The starting design is a 74-residue helical minibinder modelled against an archaeal nitrogen regulatory protein P-II.

Target sequence: MKRIEAIIPTERLIAVNEALKKVGVGGVTVIDSKGRGAGKREAIAGARGTMYYVPEFHARTTLITVVDDSKVDDVINAIVGAASTGSPGDGKIFITNVEDIVDIGSKKRGQGAL

Starting binder sequence: RTALEVFAESFRRFVEEAMKMEDREEAYLLLRTFVNIYRSAYGFTAEEAREVLEEVRRLLPGNKELDRLIEELQ

Modelled complex:
């Protein structure tokens, strides 16, 4: 089993969510997050005529799912296909091994807890 | 460009994508999530966020999920 953690631009959340549904992904946890991306600073005029510099700050969303090893490539491809523009701010996917899972509600373990 | 203008443009495009979804409750939840993430990221007040949401509603009328979100905005 693999844990897939995808950090994506928030604007791509619907496209990624829809792509994951098409590959049959159950259970996705969305974690709200902030990130600083590559890009130019923008100046913002303040209410009193003061100029401010907004840091390069792009909203990011973290999606977490745990899938069987046989689904990992399909899930990665779905996320990349939905989120990628070919630019530096597109995000990252982290993949880690999951030794065991326990469903708290059913008390099932391992594959049956997915 | 102002942070509100960035939010407005990004949210309008997001609403257009949500309008294509079949599950209307899921569409609402994703719109709410988007607004909450942007408010957290930029520190918008409820009034600032409402201004943007109402502007988007004028551009994309008839979206019940957006209407619901505007009414619930705090």

The binder sits against a helix of the target and the neighbouring strands and loops. F14 and E17 in binder helix 1, M21 in the following loop and L30 in helix 2 gather around target I14, with F14 and L30 also reaching target L13. Further along helix 2, F34, I37 and Y38 surround target T10, while binder E26 makes polar contacts at the edge.

All structures and outcomes here are model predictions, and none has been checked by experiment. Each variant is built on the baseline, the best design so far, and its mutations are carried forward only if it ranks higher.

## Variant 1: E26Y

Binder E26, in helix 2, hydrogen-bonds to target N17 and forms a salt bridge with target K21, although it lies near the like-charged target E18. With E26Y in place, the binder is predicted to fall far short of the baseline. No reliable pose emerges. Tyrosine cannot keep the salt bridge, which probably matters more than relief from the nearby negative charge.

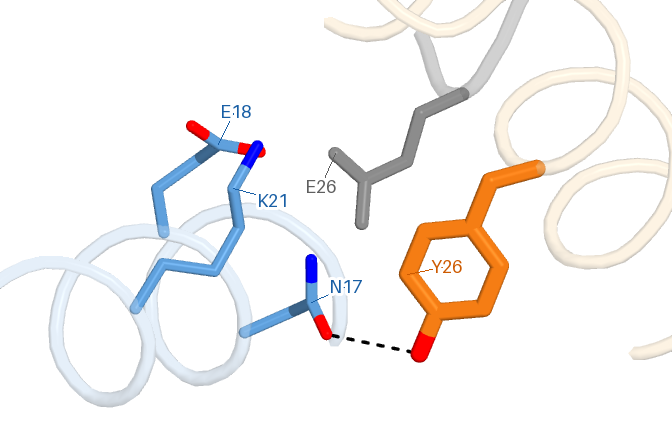
E26Y beside target N17, E18 and K21, with the old side chain gray, the new one orange and target residues blue. Dashes in these pictures mark polar contacts in a single prediction; the text follows the consensus of the predictions, so the two can differ.

## Variant 2: I37S

Binder I37, in helix 2, rests against target T10, D32 and T61. For I37S, predicted binding improves, and this becomes the baseline. Serine keeps contact with target T10 and adds a hydrogen bond to it. All three of the old neighbours are polar, so a small hydroxyl probably suits this spot better than a branched hydrocarbon.

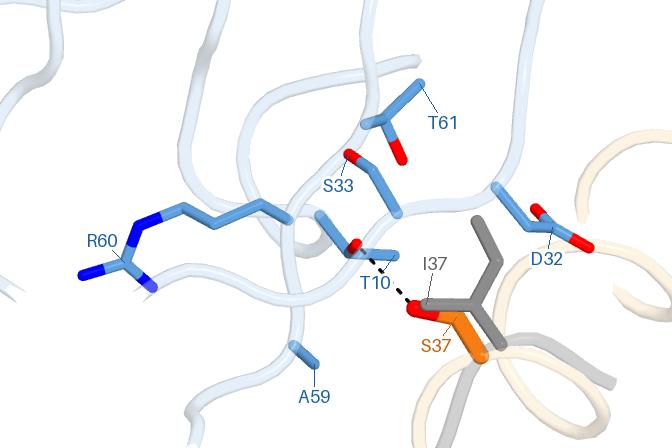
I37S with target T10, D32 and T61 among the surrounding residues.

## Variant 3: F34V

The ring of binder F34, in helix 2, lies against target T10 and E11. F34V is predicted to bind far more loosely than the baseline. The model cannot place the binder with confidence. Valine is much shorter and less comfortable in a helix, so it may leave a gap where the ring met the target.

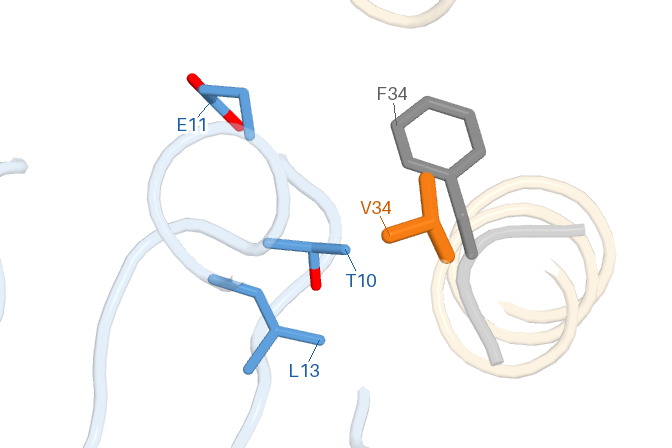
F34V near target T10, E11 and L13.

## Variant 4: T33Y, Y38E and E48I

In binder helix 2, T33 touches target L13, while Y38 contacts target T10 and A59 and hydrogen-bonds to target E11. Binder E48, in helix 3, only grazes target A47. When T33Y, Y38E and E48I are applied together, predicted binding drops sharply.

Y33 reaches target T10, L13, V30, D32 and T61, hydrogen-bonding to the last, but E38 hardly meets target A59 and I48 has no lasting contact. Binder S37 trades target T10 for a hydrogen bond to target D32, and binder F14 loses target L13. Replacing a ring with an acid near target E11 is a plausible cause, though the three mutations cannot be separated.

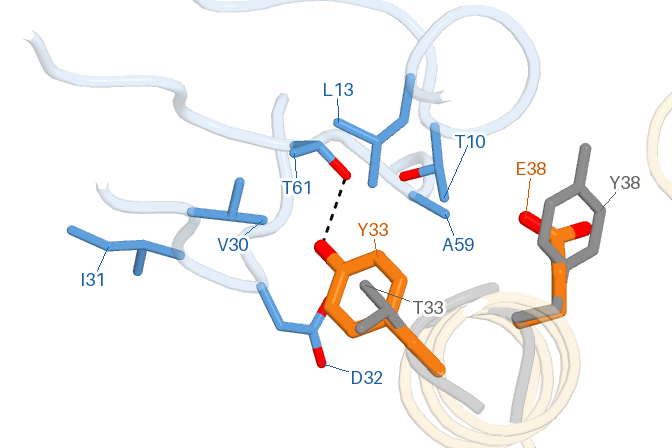
T33Y and Y38E with nearby target residues, including T10, L13, A59 and T61.

## Variant 5: M21P

Binder M21 leans on target I14 from the loop after helix 1. With M21P in place, the binder appears far weaker than the baseline in the model. Its position on the target becomes uncertain. Proline lacks methionine's reach and restricts the backbone, and either could disturb the cluster around target I14.

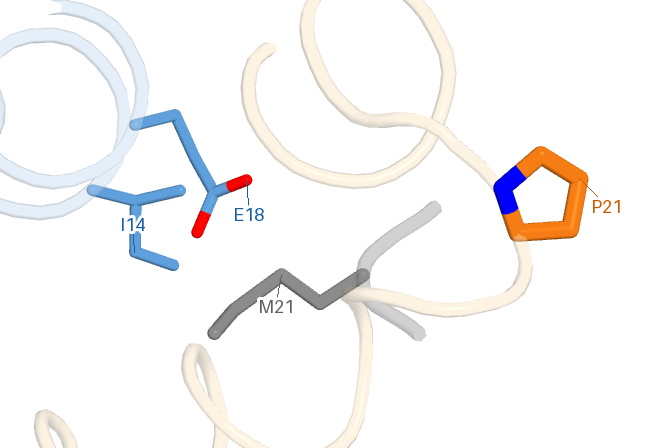
M21P near target I14 and E18, with the variant laid onto the earlier design's pose.

## Variant 6: L4H, Y42E and E48D

Binder L4, in helix 1, and E48 both brush target A47. Binder Y42, in helix 2, contacts target P55, H58 and A59, hydrogen-bonding to H58 and the backbone of A59. Under L4H, Y42E and E48D, computed binding deteriorates severely.

None of the new residues holds a steady contact, and the pose shifts. Binder S37 switches its hydrogen bonding from target T10 to D32 and T61, while binder A41 leaves target A59. Y42E gives up the most contact, making it the likeliest cause, but it is not tested alone.

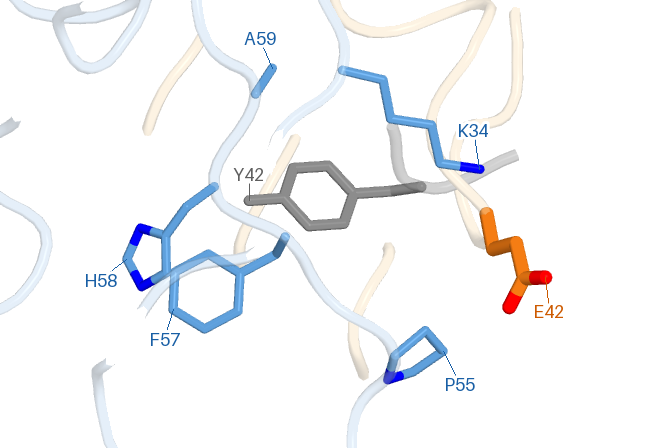
Y42E beside the target loop residues P55, H58 and A59.

## Variant 7: L30F

Binder L30, in helix 2, sits on target L13 and I14. L30F is predicted to bind more tightly, and it joins I37S in the baseline. Phenylalanine keeps both contacts and extends to target N17, probably covering this hydrophobic patch more fully. The pose also adjusts: binder E17 leaves target I14, and binder Y38 moves its packing from target T10 to E11.

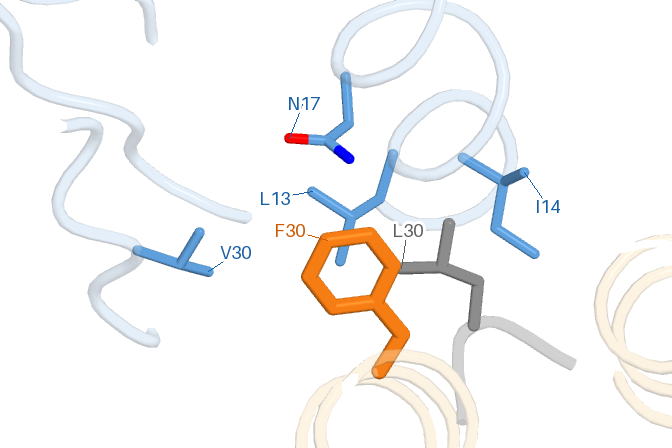
L30F against target L13, I14 and N17.

## Variant 8: Y38F

Binder Y38 now lies against target E11 and A59 and still hydrogen-bonds to E11. If Y38F is applied, binding is expected to fall steeply. The ring keeps both neighbours, but the hydrogen bond disappears and the pose shifts. In this particular baseline, the hydroxyl may help hold the binder in position.

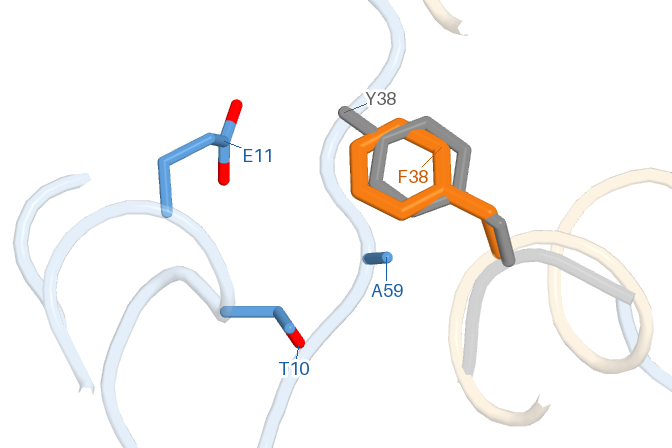
Y38F among target T10, E11 and A59.

## Variant 9: G43F

Binder G43, in the loop after helix 2, makes only a glancing contact with target R41. With G43F in place, the binder is predicted to perform far below the baseline. The pose moves, and the new ring merely skims target K34. These contacts explain little, but glycine may allow a backbone turn that phenylalanine resists.

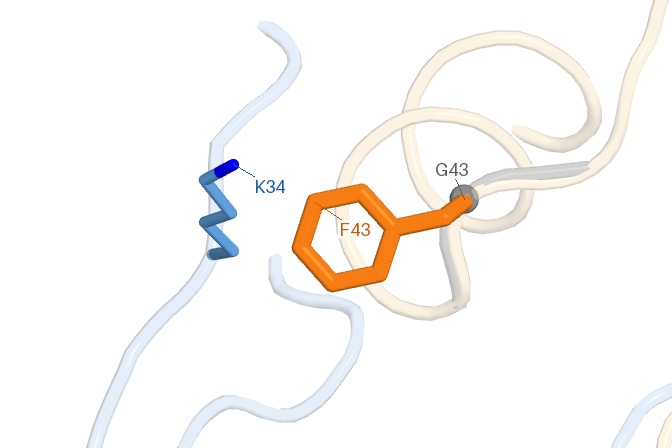
G43F near target K34, with the old binder laid onto the new pose.

## Variant 10: F14I

From helix 1, binder F14 spans target E11, L13 and I14. For F14I, modelled binding worsens greatly. No dependable pose is found. Isoleucine is also hydrophobic, so the loss suggests that this position needs the ring's reach and flat shape.

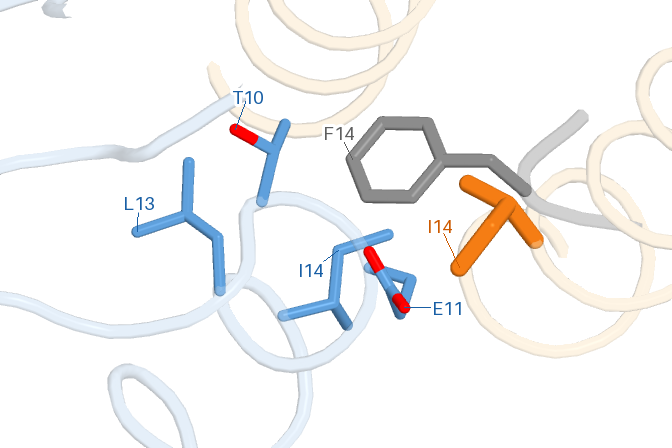
F14I near target T10, E11, L13 and I14.

## Variant 11: S10T, F34L and Y38A

Binder S10, in helix 1, lightly touches target E11. Binder F34 covers target T10 and E11, and binder Y38 contacts target A59 and hydrogen-bonds to E11. The combination of S10T, F34L and Y38A is predicted to be far looser than the baseline. The binder has no well-defined placement. Removing two adjacent rings probably hollows out the interface, though no single mutation can be blamed.

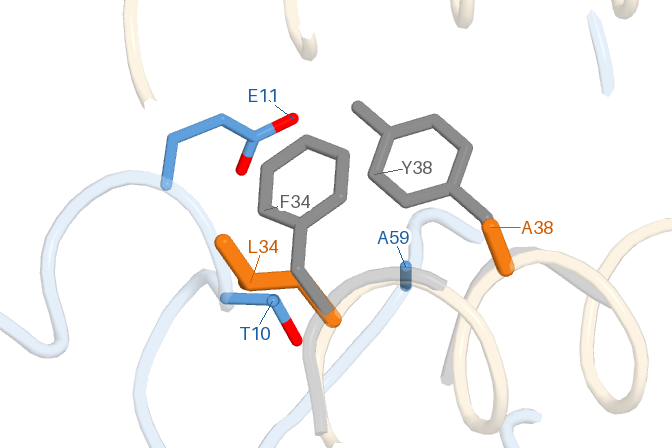
Y38A and F34L near target T10, E11 and A59, with the variant laid onto the earlier design's pose.

## Variant 12: A3L, F30W and Y42W

Binder A3, in helix 1, touches target R41. Binder F30 covers target L13, I14 and N17, and binder Y42 now rests on target Y53 and P55. When A3L, F30W and Y42W are applied, expected binding plunges. The model settles on no trustworthy arrangement. All three side chains grow, so crowding is plausible, but its source is unresolved.

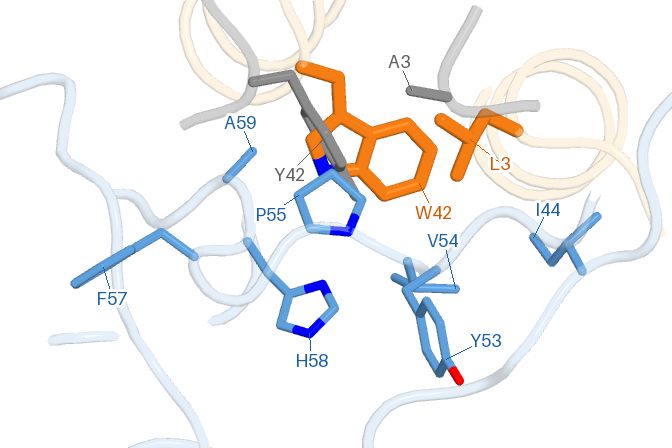
Y42W and A3L with nearby target residues, including I44, Y53 and P55.

## Variant 13: F14L

Binder F14 bridges target E11, L13 and I14 in the baseline. With F14L in place, the binder appears to bind far less well in the model. Again the pose is unreliable. Leucine suits helices better than isoleucine does, yet fares poorly too, which points to the missing ring as the shared cause.

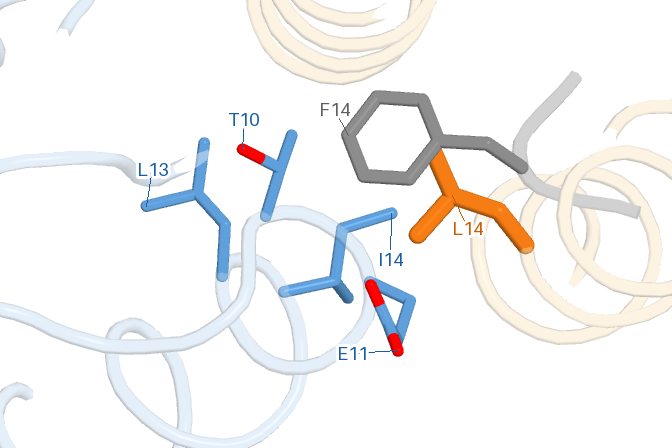
F14L beside target T10, E11, L13 and I14.

## Variant 14: A41L

Binder A41, in helix 2, touches target A59 and makes a backbone-to-backbone hydrogen bond with target G39. For A41L, predicted binding declines relative to the baseline. Leucine adds contact with target H58 and keeps A59, but the backbone bond is gone. The extra bulk may hold the two chains too far apart.

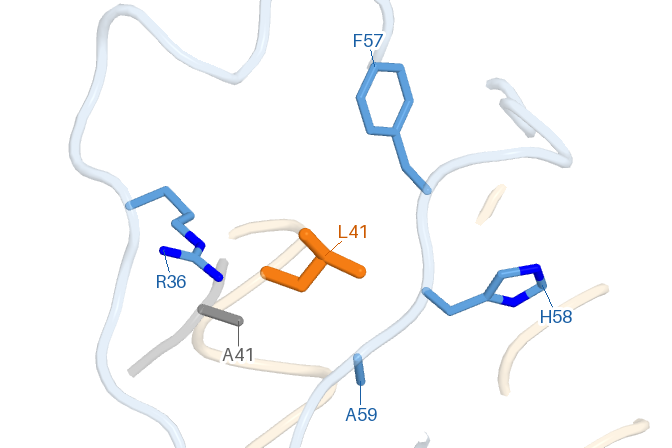
A41L near target R36, F57, H58 and A59.

## Variant 15: T33I, Y38F and S40E

In binder helix 2, T33 touches target L13 and T61, Y38 contacts target A59 and hydrogen-bonds to E11, and S40 has no steady partner. Together, T33I, Y38F and S40E are predicted to bind more tightly, and all three enter the baseline.

I33 lies against target L13, V30 and D32. F38 loses the hydrogen bond but contacts target T10, E11 and A59, while E40 just grazes target S33 and A38. Y38F alone was strongly unfavorable, so its effect evidently depends on its companions. Hydrophobic packing by I33 could be compensating, but neither T33I nor S40E is tested separately.

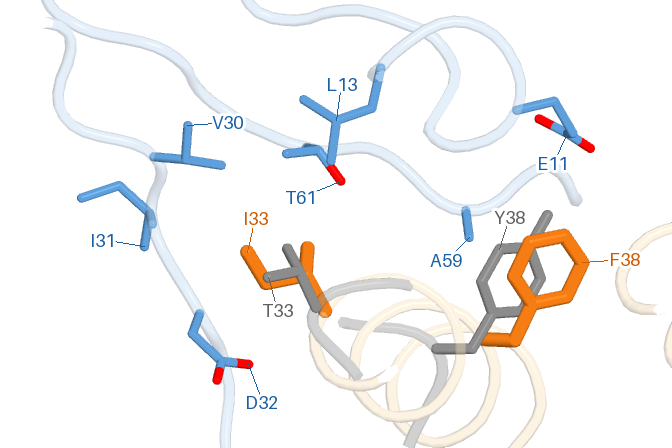
T33I and Y38F with nearby target residues, including E11, L13, V30 and A59.

## Variant 16: S37K

Binder S37 touches and hydrogen-bonds to target T10. If S37K is applied, binding is expected to go down. Lysine contacts target T10, R60 and T61 and hydrogen-bonds to target S33 and the backbone of I31, but loses the bond to T10. Despite the added contacts, a long, positive side chain near target R60 may be costly. Serine has now outranked two larger residues here.

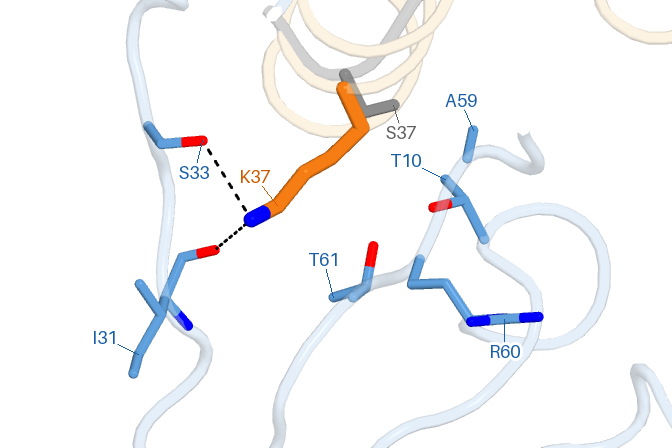
S37K among target T10, I31, S33, R60 and T61.

## Variant 17: F30W

Binder F30 lies across target L13, I14 and N17. F30W is predicted to be much looser than the baseline. Tryptophan keeps those contacts and adds target V30, but the pose shifts. Binder E17 regains target I14, while binder R32 loses its salt bridge with target D32 and binder F38 leaves target E11. The larger ring probably overfills the site and displaces contacts elsewhere.

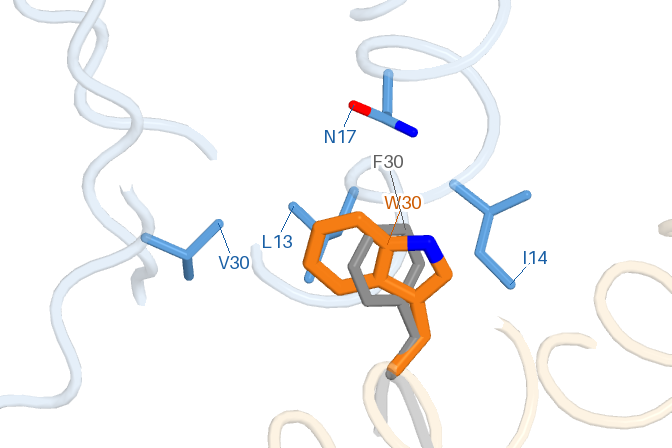
F30W against target L13, I14, N17 and V30, with the old binder laid onto the new pose.

## The final design

The best design is variant 15, carrying L30F, T33I, I37S, Y38F and S40E. It is predicted to bind far better than the start, and its interface is modelled with confidence.

Final binder sequence: RTALEVFAESFRRFVEEAMKMEDREEAYLFLRIFVNSFREAYGFTAEEAREVLEEVRRLLPGNKELDRLIEELQ

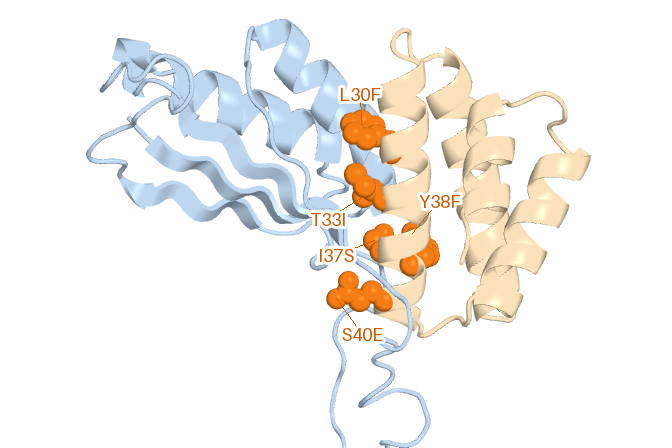
The final complex, with the target pale blue, the binder pale orange and side chains that differ from the start as orange spheres.

## What this target wants

The predictions favor hydrophobic cover over target L13 and I14, supplied by binder F14, M21, F30 and I33. Phenylalanine is preferred at 14, and at 30 it outranks both leucine and tryptophan. Around target T10 and E11, they favor rings at binder positions 34 and 38, with phenylalanine at 38 succeeding only alongside T33I and S40E.

Small residues are favored where the chains come close: binder S37 to hydrogen-bond with target T10, and binder A41 against target A59. Polar contacts line the edges, with binder E26 meeting target N17 and K21. Binder R32 and N36 also engage target D32, and N36 bonds to target S33, though neither binder position is varied.

The predictions argue against shrinking the interface rings, replacing the acid at binder position 26 with tyrosine, enlarging 37 or 41, or putting proline at 21 or phenylalanine at 43 in the loops. A side chain that gains contacts can still lower predicted binding, especially when it displaces those of its neighbours.